The target is a NUDIX family hydrolase from Cellvibrio: MTSWLFDGLAQQLTNTPLDPVNTPQAAVLVLISRGDNPSILFTKRAAHLRQHPGEVCFPGGMWEPGDDNLLVTAQREVREEIGLPARHIQLLGSLPQSHTRAGTAVTPFVAHFDAATPLQPSPDELDGIFMVPIADFRSGLQVREDCFVRHGRTLRVPVYHYQGYEIWGFTAAITAQLLLLIDRALR

The starting design is a 90-residue minibinder: MFLLFDMLDDNGNYTRIFSGYRLLSKLFDSFPLSVKFPGDDGADATITATITDAQKDRILANRDEFKDFDLTFTPIPGSPGKYTVTIKPK

Predicted complex (target, then binder):
């Protein structure tokens, strides 16, 4: 059952962009644990950070000189933030890039790792990490759906609650896209 | 290209309208919010929601956190005890 999930996801995800970076760009890794209860990994940013304090995010960050591509960026940030080396991560593909209003492109890579792998959250960057079972998302964690209007276009973004955590904004939008692909992979 | 919503200004801080969205989001978890970003048609940025009397009281009890915003509560015809709240940056 778990291998069918990941095979089904890989068939639907897009190819990883590997182009050189010459504009502000960011990457995140949407990590799914392998095991009997596949779960999505989230981070909670430390409350004292200047930007986005206490927000729930996927691990990741900005491209830096020395990163050959955005996948390397995401892998470097994941290792720094949660202590998970790239050799333990199996890439499935990516979700489409999004852009912030500031013009930063954000690429969400989707990958899996062994649920038994020990993680080491960085206390300088994170208040912690948490895992949300895909089964719990599918049974209903959405508490509302917010509407964002720009240039006459409407985007509906869910808000999820799990064990006192709030998943919202960009992170929730990516999660919703992934959950649609998961539903298709499991049918 | 897909743009979810404006998050950051040129200095890396939340835009004022996104900060207002976060304030309401922290107070309410069950009522949908609507955010209209500035620049689409020349209109000011706004946040709206349908709220109850109890939720209106919670916003007013936390009014100091909304000090940089204009708040308007408009009763909804035919729905006693319900309001549209409109929040605009000052």
């Amino acid at each position: 059952m778990t291998s069918w999930l990941f095979d089904g996801l890989a068939q639907q995800l897009t190819n990883t962009p590997l182009d050189p970076v010459n504009t502000p760009q960011a990457a995140v890794l949407v990590l799914i644990s392998r095991g009997d209860n596949p779960s999505i990994l989230f981070t909670k940013r430390a409350a004292h950070l200047r930007q986005h304090p206490g927000e729930v995010c996927f691990p990741g960050g900005m491209w830096e000189p020395g990163d050959d591509n955005l996948l390397v960026t995401a892998q470097r940030e994941v290792r720094e933030e949660i202590g998970l080396p790239a050799r333990h991560i199996q890439l499935l593909g990516s979700l489409p890039q999004s852009h912030t209003r500031a013009g930063t492109a954000v690429t969400p890579f989707v990958a899996h790792f062994d649920a038994a792998t020990p993680l080491q959250p960085s206390p300088d960057e994170l208040d912690g990490i948490f895992m949300v079972p895909i089964a719990d998302f599918r049974s209903g964690l959405q508490v509302r759906e917010d509407c964002f209007v720009r240039h006459g276009r409407t985007l509906r973004v869910p808000v999820y609650h799990y064990q006192g955590y709030e998943i919202w904004g960009f992170t929730a939008a990516i999660t919703a896209q992934l959950l649609l692909l998961i539903d298709r992979a499991l049918r | 290209m897909f743009l979810l919503f404006d998050m950051l200004d040129d200095n890396g801080n939340y835009t004022r309208i996104f900060s207002g969205y976060r304030l309401l989001s922290k107070l309410f978890d069950s009522f949908p919010l609507s955010v209209k970003f500035p620049g689409d048609d020349g209109a000011d940025a706004t946040i709206t929601a349908t709220i109850t009397d109890a939720q209106k009281d919670r916003i007013l009890a936390n009014r100091d956190e909304f000090k940089d915003f204009d708040l308007t509560f408009t009763p909804i015809p035919g729905s006693p005890g319900k309001y549209t709240v409109t929040i605009k940056p000052k």

The site centres on a target strand running from Arg144 to Arg150, together with nearby Glu55, Glu166 and Trp168. The binder pairs its first strand with this one, sets its first helix against target Phe148 and Trp168, and adds loop contacts around them. All structures and binding effects here are computed predictions, not experimental findings. Each round mutates the incumbent, the best design so far, and is judged against it.

## Round 1: Tyr21Trp

With Tyr21Trp, predicted affinity falls sharply, and the starting design stays. On the binder's helix, Tyr21 hydrogen-bonds to target Asp146 and nestles against target Phe148 and Trp168. The variant cannot be placed reliably on the target. Tryptophan is bulkier and lacks the hydroxyl, so it probably spoils both fit and polar bonding.

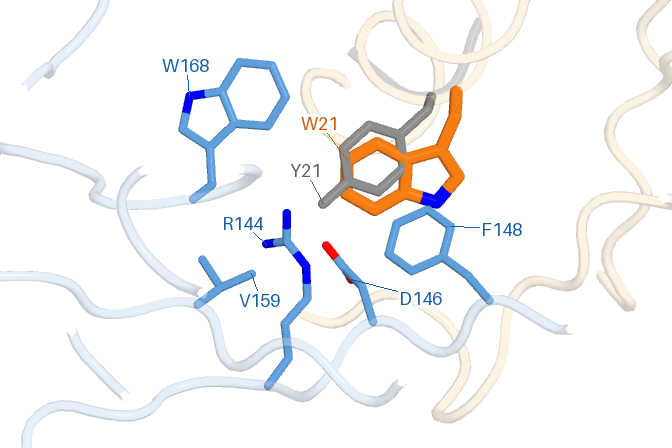
Tyr21Trp, with the old side chain gray, the new one orange and target residues, including Asp146, Phe148 and Trp168, blue. These views use one predicted model apiece and draw its polar contacts as dashes; only those that persist from model to model count as bonds in the text.

## Round 2: Asp29Pro

Asp29Pro is predicted to boost binding greatly, and this variant becomes the incumbent. Either side chain at this loop position touches target His161, but with proline the backbone also hydrogen-bonds to target Arg144, taking over from binder Phe28. Binder Tyr21 gains a bond to that arginine too, and binder Arg22 switches its salt bridge from target Glu55 to Glu166. Proline restricts backbone motion and may hold the loop in a suitable shape.

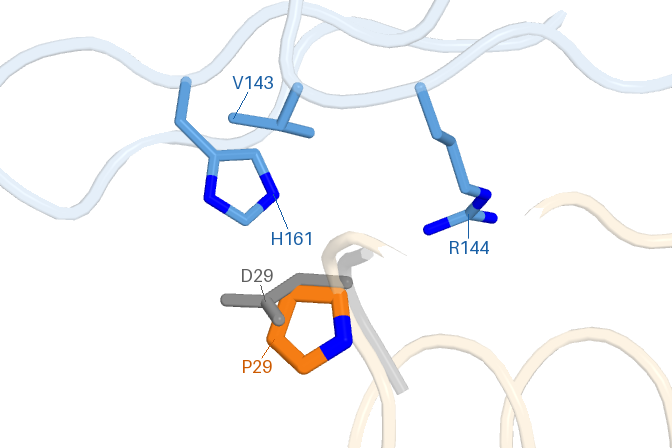
Asp29Pro beside target Val143, Arg144 and His161.

## Round 3: Pro32His

The modelled interface deteriorates with Pro32His, which is dropped. Binder Pro32, just before the first strand, only grazes the target. Histidine leans on target Arg144 and hydrogen-bonds to the backbone of target Glu145. These added contacts do not explain the decline; losing proline's rigidity may cost more than they return.

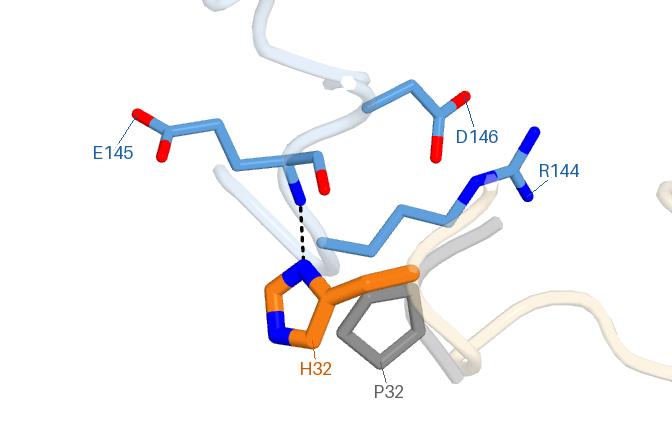
Pro32His near target Arg144, Glu145 and Asp146.

## Round 4: Leu8Glu

Leu8Glu leaves predicted affinity about level, so the incumbent stands. The loop leucine rests on target His52, whereas glutamate meets target Ala102 in a shifted pose. Binder Tyr14 gains a hydrogen bond to target Arg101, while binder Arg22 loses its salt bridge to target Glu166. Gains and losses appear to cancel.

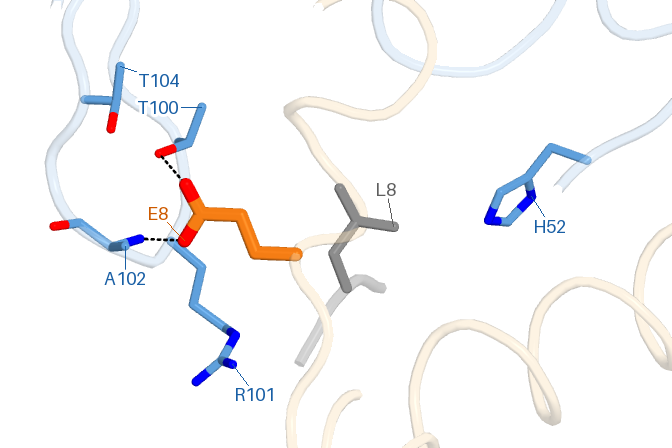
Leu8Glu with target His52, Arg101 and Ala102.

## Round 5: Val35Asn

Val35Asn is predicted to weaken binding severely and is discarded. Binder Val35 pairs through its backbone with target Cys147 and Val149, laying its side chain against target Phe148. No dependable pose emerges with asparagine. Valine is hydrophobic and favors strands, while asparagine is polar and a poor strand former, which could undermine even the backbone bonds.

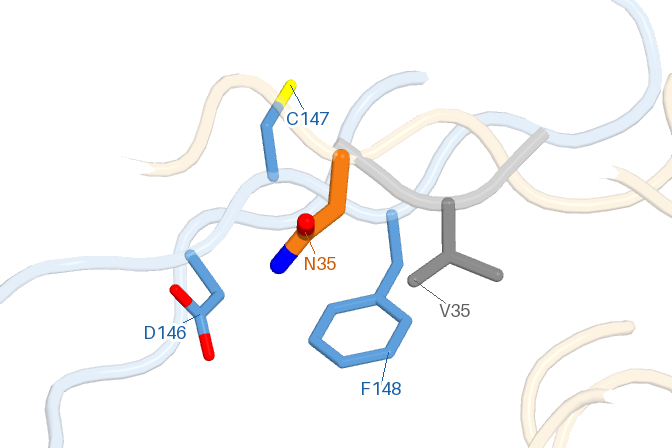
Val35Asn, laid onto the incumbent's pose, with target Asp146, Cys147 and Phe148.

## Round 6: Asp6Leu

Predicted affinity hardly moves with Asp6Leu, and aspartate is retained. In the binder's opening loop, Asp6 forms salt bridges with target Arg101 and Arg150; leucine contacts target Phe148 instead. The hydrophobic contact may make up for the lost charge pairing, which often contributes little when exposed to water.

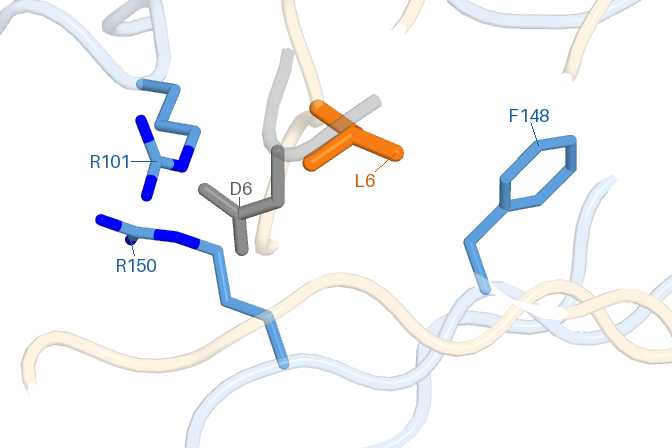
Asp6Leu among target Arg101, Phe148 and Arg150.

## Round 7: Leu33Asp

Leu33Asp makes predicted affinity fall steeply, leaving the incumbent in place. On the binder's strand, Leu33 makes backbone hydrogen bonds with target Asp146 and Cys147 and lies against that aspartate. The variant has no convincing bound arrangement. A likely cause is repulsion between the aspartates, compounded by aspartate's poor fit to strands.

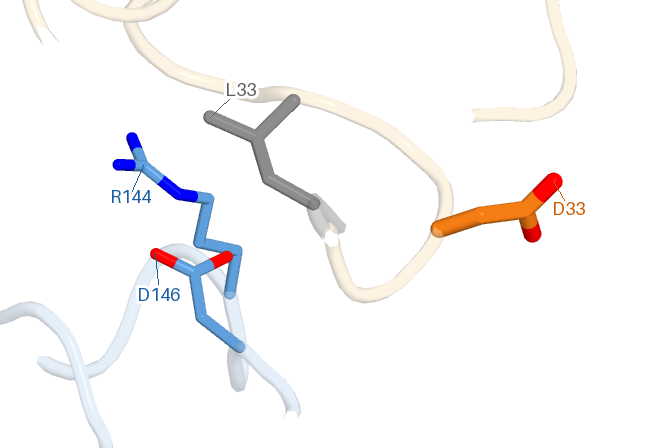
Leu33Asp, laid onto the incumbent's pose, near target Arg144 and Asp146.

## Round 8: Phe18Tyr + Ser34Thr

With Phe18Tyr + Ser34Thr the modelled interface improves, and both mutations carry forward. On the binder's helix, tyrosine keeps phenylalanine's contact with target Trp168 and adds a hydrogen bond to target Glu55. On the strand, threonine settles against target Cys147, which serine only brushed. Either the new hydroxyl or the branched, strand-favoring side chain could help; this round cannot separate them.

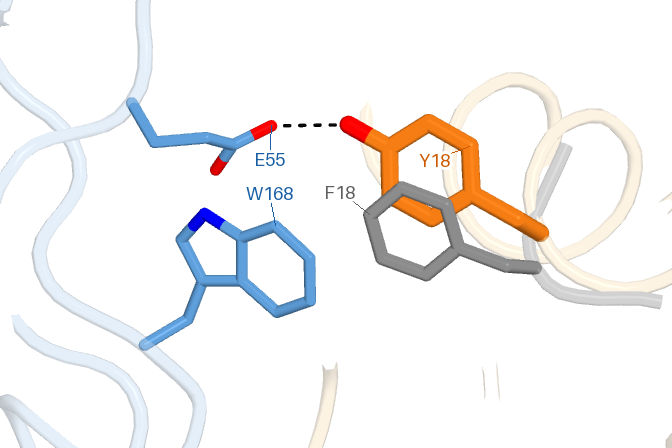
Phe18Tyr with target Glu55 and Trp168.

## Round 9: Leu4Asp + Gly39Asp

Leu4Asp + Gly39Asp has little effect on predicted binding, and neither is kept. Binder Leu4 has no consistent partner in the incumbent, while aspartate forms a salt bridge with target Arg150. Binder Asp39 bonds to the backbone of target His151, which glycine scarcely reached, but binder Asp40 loses its own bond to that histidine. The new loop contacts may merely offset this loss and the cost of shedding water.

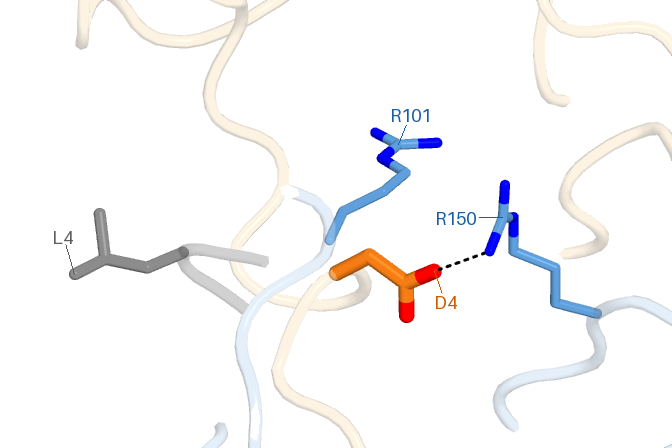
Leu4Asp near target Arg101 and Arg150, with the incumbent laid onto the new pose.

## Round 10: Phe5Ile

Under Phe5Ile, predicted affinity holds steady and the incumbent remains. Binder Phe5 touches target Thr100 and Arg150, whereas isoleucine finds target Phe148. The opening loop seems able to offer a hydrophobic side chain alternative resting places of similar value.

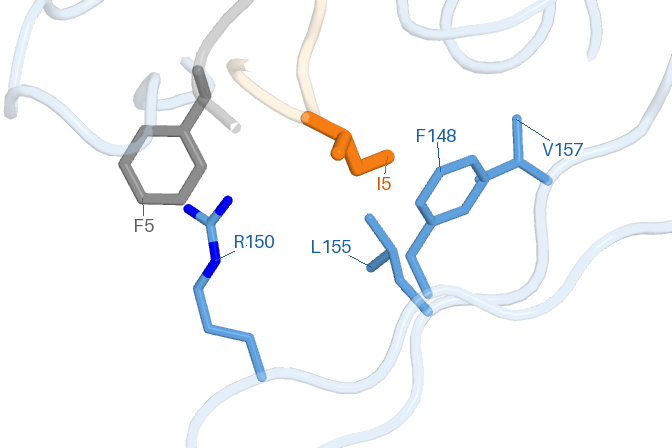
Phe5Ile near target Phe148 and Arg150, with the incumbent laid onto the new pose.

## Round 11: Leu4Asp

Leu4Asp alone is predicted to leave binding much the same and is not adopted. Where leucine had no settled contact, aspartate touches target Arg150, this time without a salt bridge. Together with round 9, this suggests that an opposite charge nearby does not guarantee a gain.

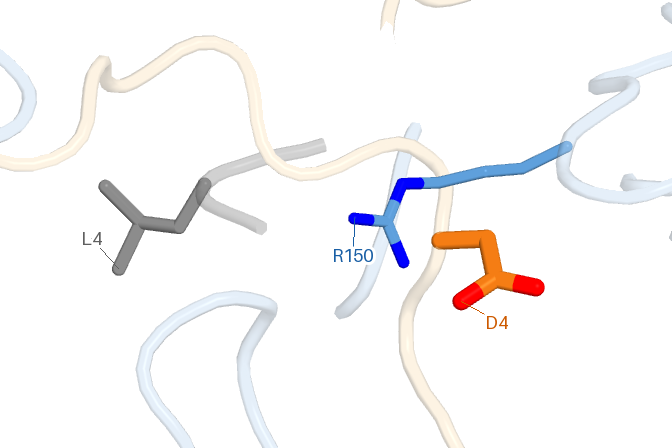
Leu4Asp beside target Arg150, with the incumbent laid onto the new pose.

## Round 12: Ser25Lys

Ser25Lys is predicted to diminish binding greatly, so serine stays. On the binder's helix, Ser25 hydrogen-bonds to target Arg144. Lysine gains a salt bridge with target Glu166, but replaces that hydrogen bond with a positive charge close to the arginine. Binder Tyr18 also loses its bond to target Glu55. Repulsion and extra bulk probably outweigh the new bridge.

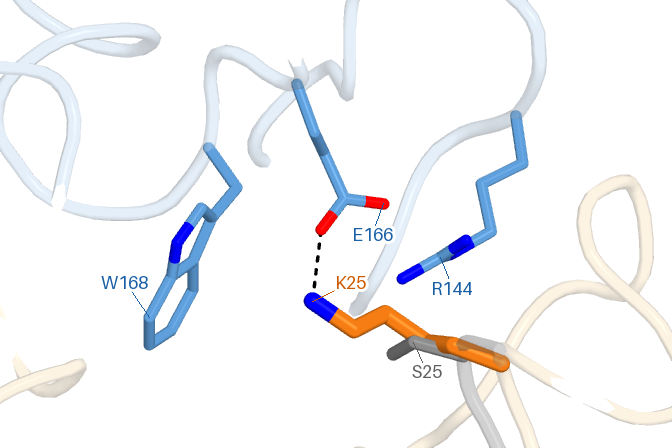
Ser25Lys among target Arg144, Glu166 and Trp168.

## Round 13: Tyr14Leu + Pro32Arg

Tyr14Leu + Pro32Arg causes predicted affinity to fall, and the pair is set aside. Leucine preserves the binder loop's contact with target Pro53 but loses tyrosine's hydrogen bond to target Glu55. Arginine, unlike proline, forms a hydrogen bond and a salt bridge with target Glu145, yet approaches the like-charged target Arg156. Either mutation could be responsible, though the result agrees with round 3 in favoring proline.

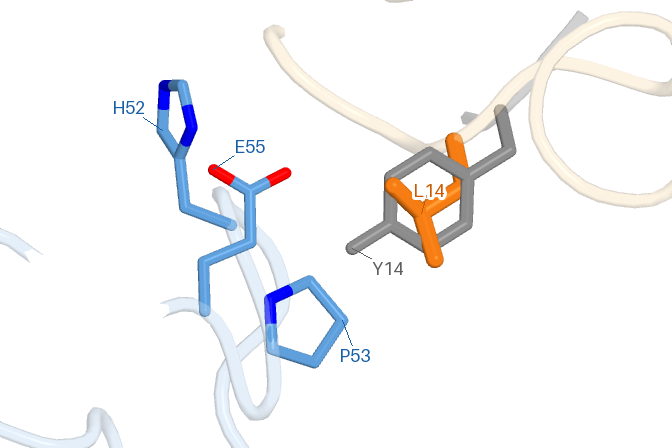
Tyr14Leu with target His52, Pro53 and Glu55.

## Round 14: Phe31Val

Phe31Val is predicted to strengthen binding and joins the incumbent. Both side chains at this loop position make only glancing contact with target Arg144 and Asp146, so direct contacts do not explain the gain. Binder Tyr21 regains its packing against target Asp146, hinting that the smaller residue lets its surroundings settle.

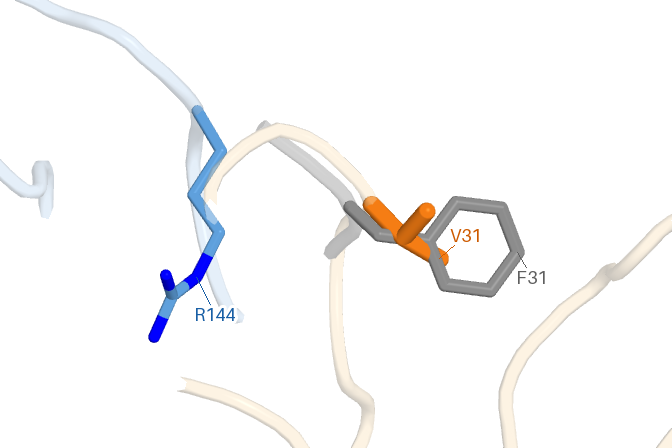
Phe31Val near target Arg144.

## Round 15: Asp6Glu + Tyr18Phe

Asp6Glu + Tyr18Phe leaves predicted affinity essentially unchanged, and the incumbent holds. Glutamate preserves the salt bridge to target Arg150 but loses the bond to the backbone of target Arg101. Phenylalanine gives up target Glu55 and Trp168 for Phe148, while binder Tyr14 now lies against both abandoned residues. The hydroxyl added in round 8 may therefore be dispensable, unless glutamate masks its loss.

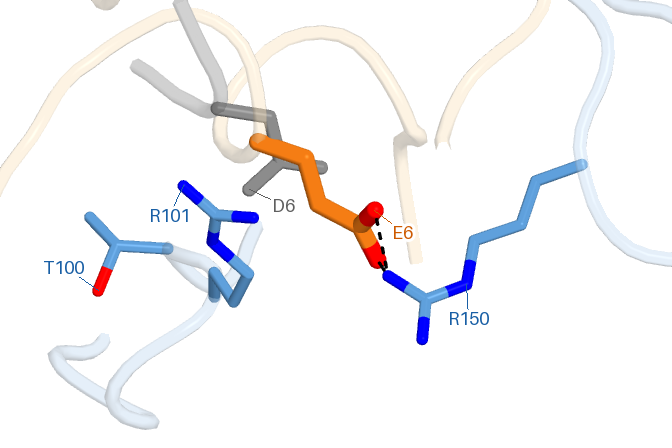
Asp6Glu with target Thr100, Arg101 and Arg150.

## What the target wants

The best design carries Phe18Tyr + Asp29Pro + Phe31Val + Ser34Thr, and its predicted affinity is far above that of the start: MFLLFDMLDDNGNYTRIYSGYRLLSKLFPSVPLTVKFPGDDGADATITATITDAQKDRILANRDEFKDFDLTFTPIPGSPGKYTVTIKPK

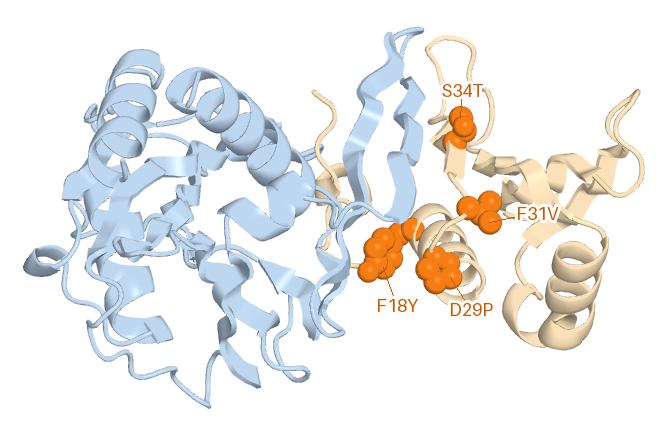
The final complex, with the target pale blue, the binder pale orange and the mutated side chains as orange spheres.

The predictions favor a binder strand paired with target Cys147 and Val149, with hydrophobic side chains at binder Leu33 and Val35. On the binder's helix, they favor Tyr21 reaching target Arg144, Asp146, Phe148 and Trp168, a small polar residue at position 25, and an aromatic ring at 18. In the binder's connecting loop they prefer proline at 29 and 32 and valine over phenylalanine at 31, probably for shape. Binder Tyr14, Tyr18 and Thr34 are reasonable to keep, although none was tested alone.

Binder positions 4, 5, 6, 8 and 39 tolerate the substitutions tried without predicted benefit. The changes to avoid are a larger ring at 21, a long positive side chain beside target Arg144, an acid facing target Asp146, and a polar, strand-disfavoring residue at 35.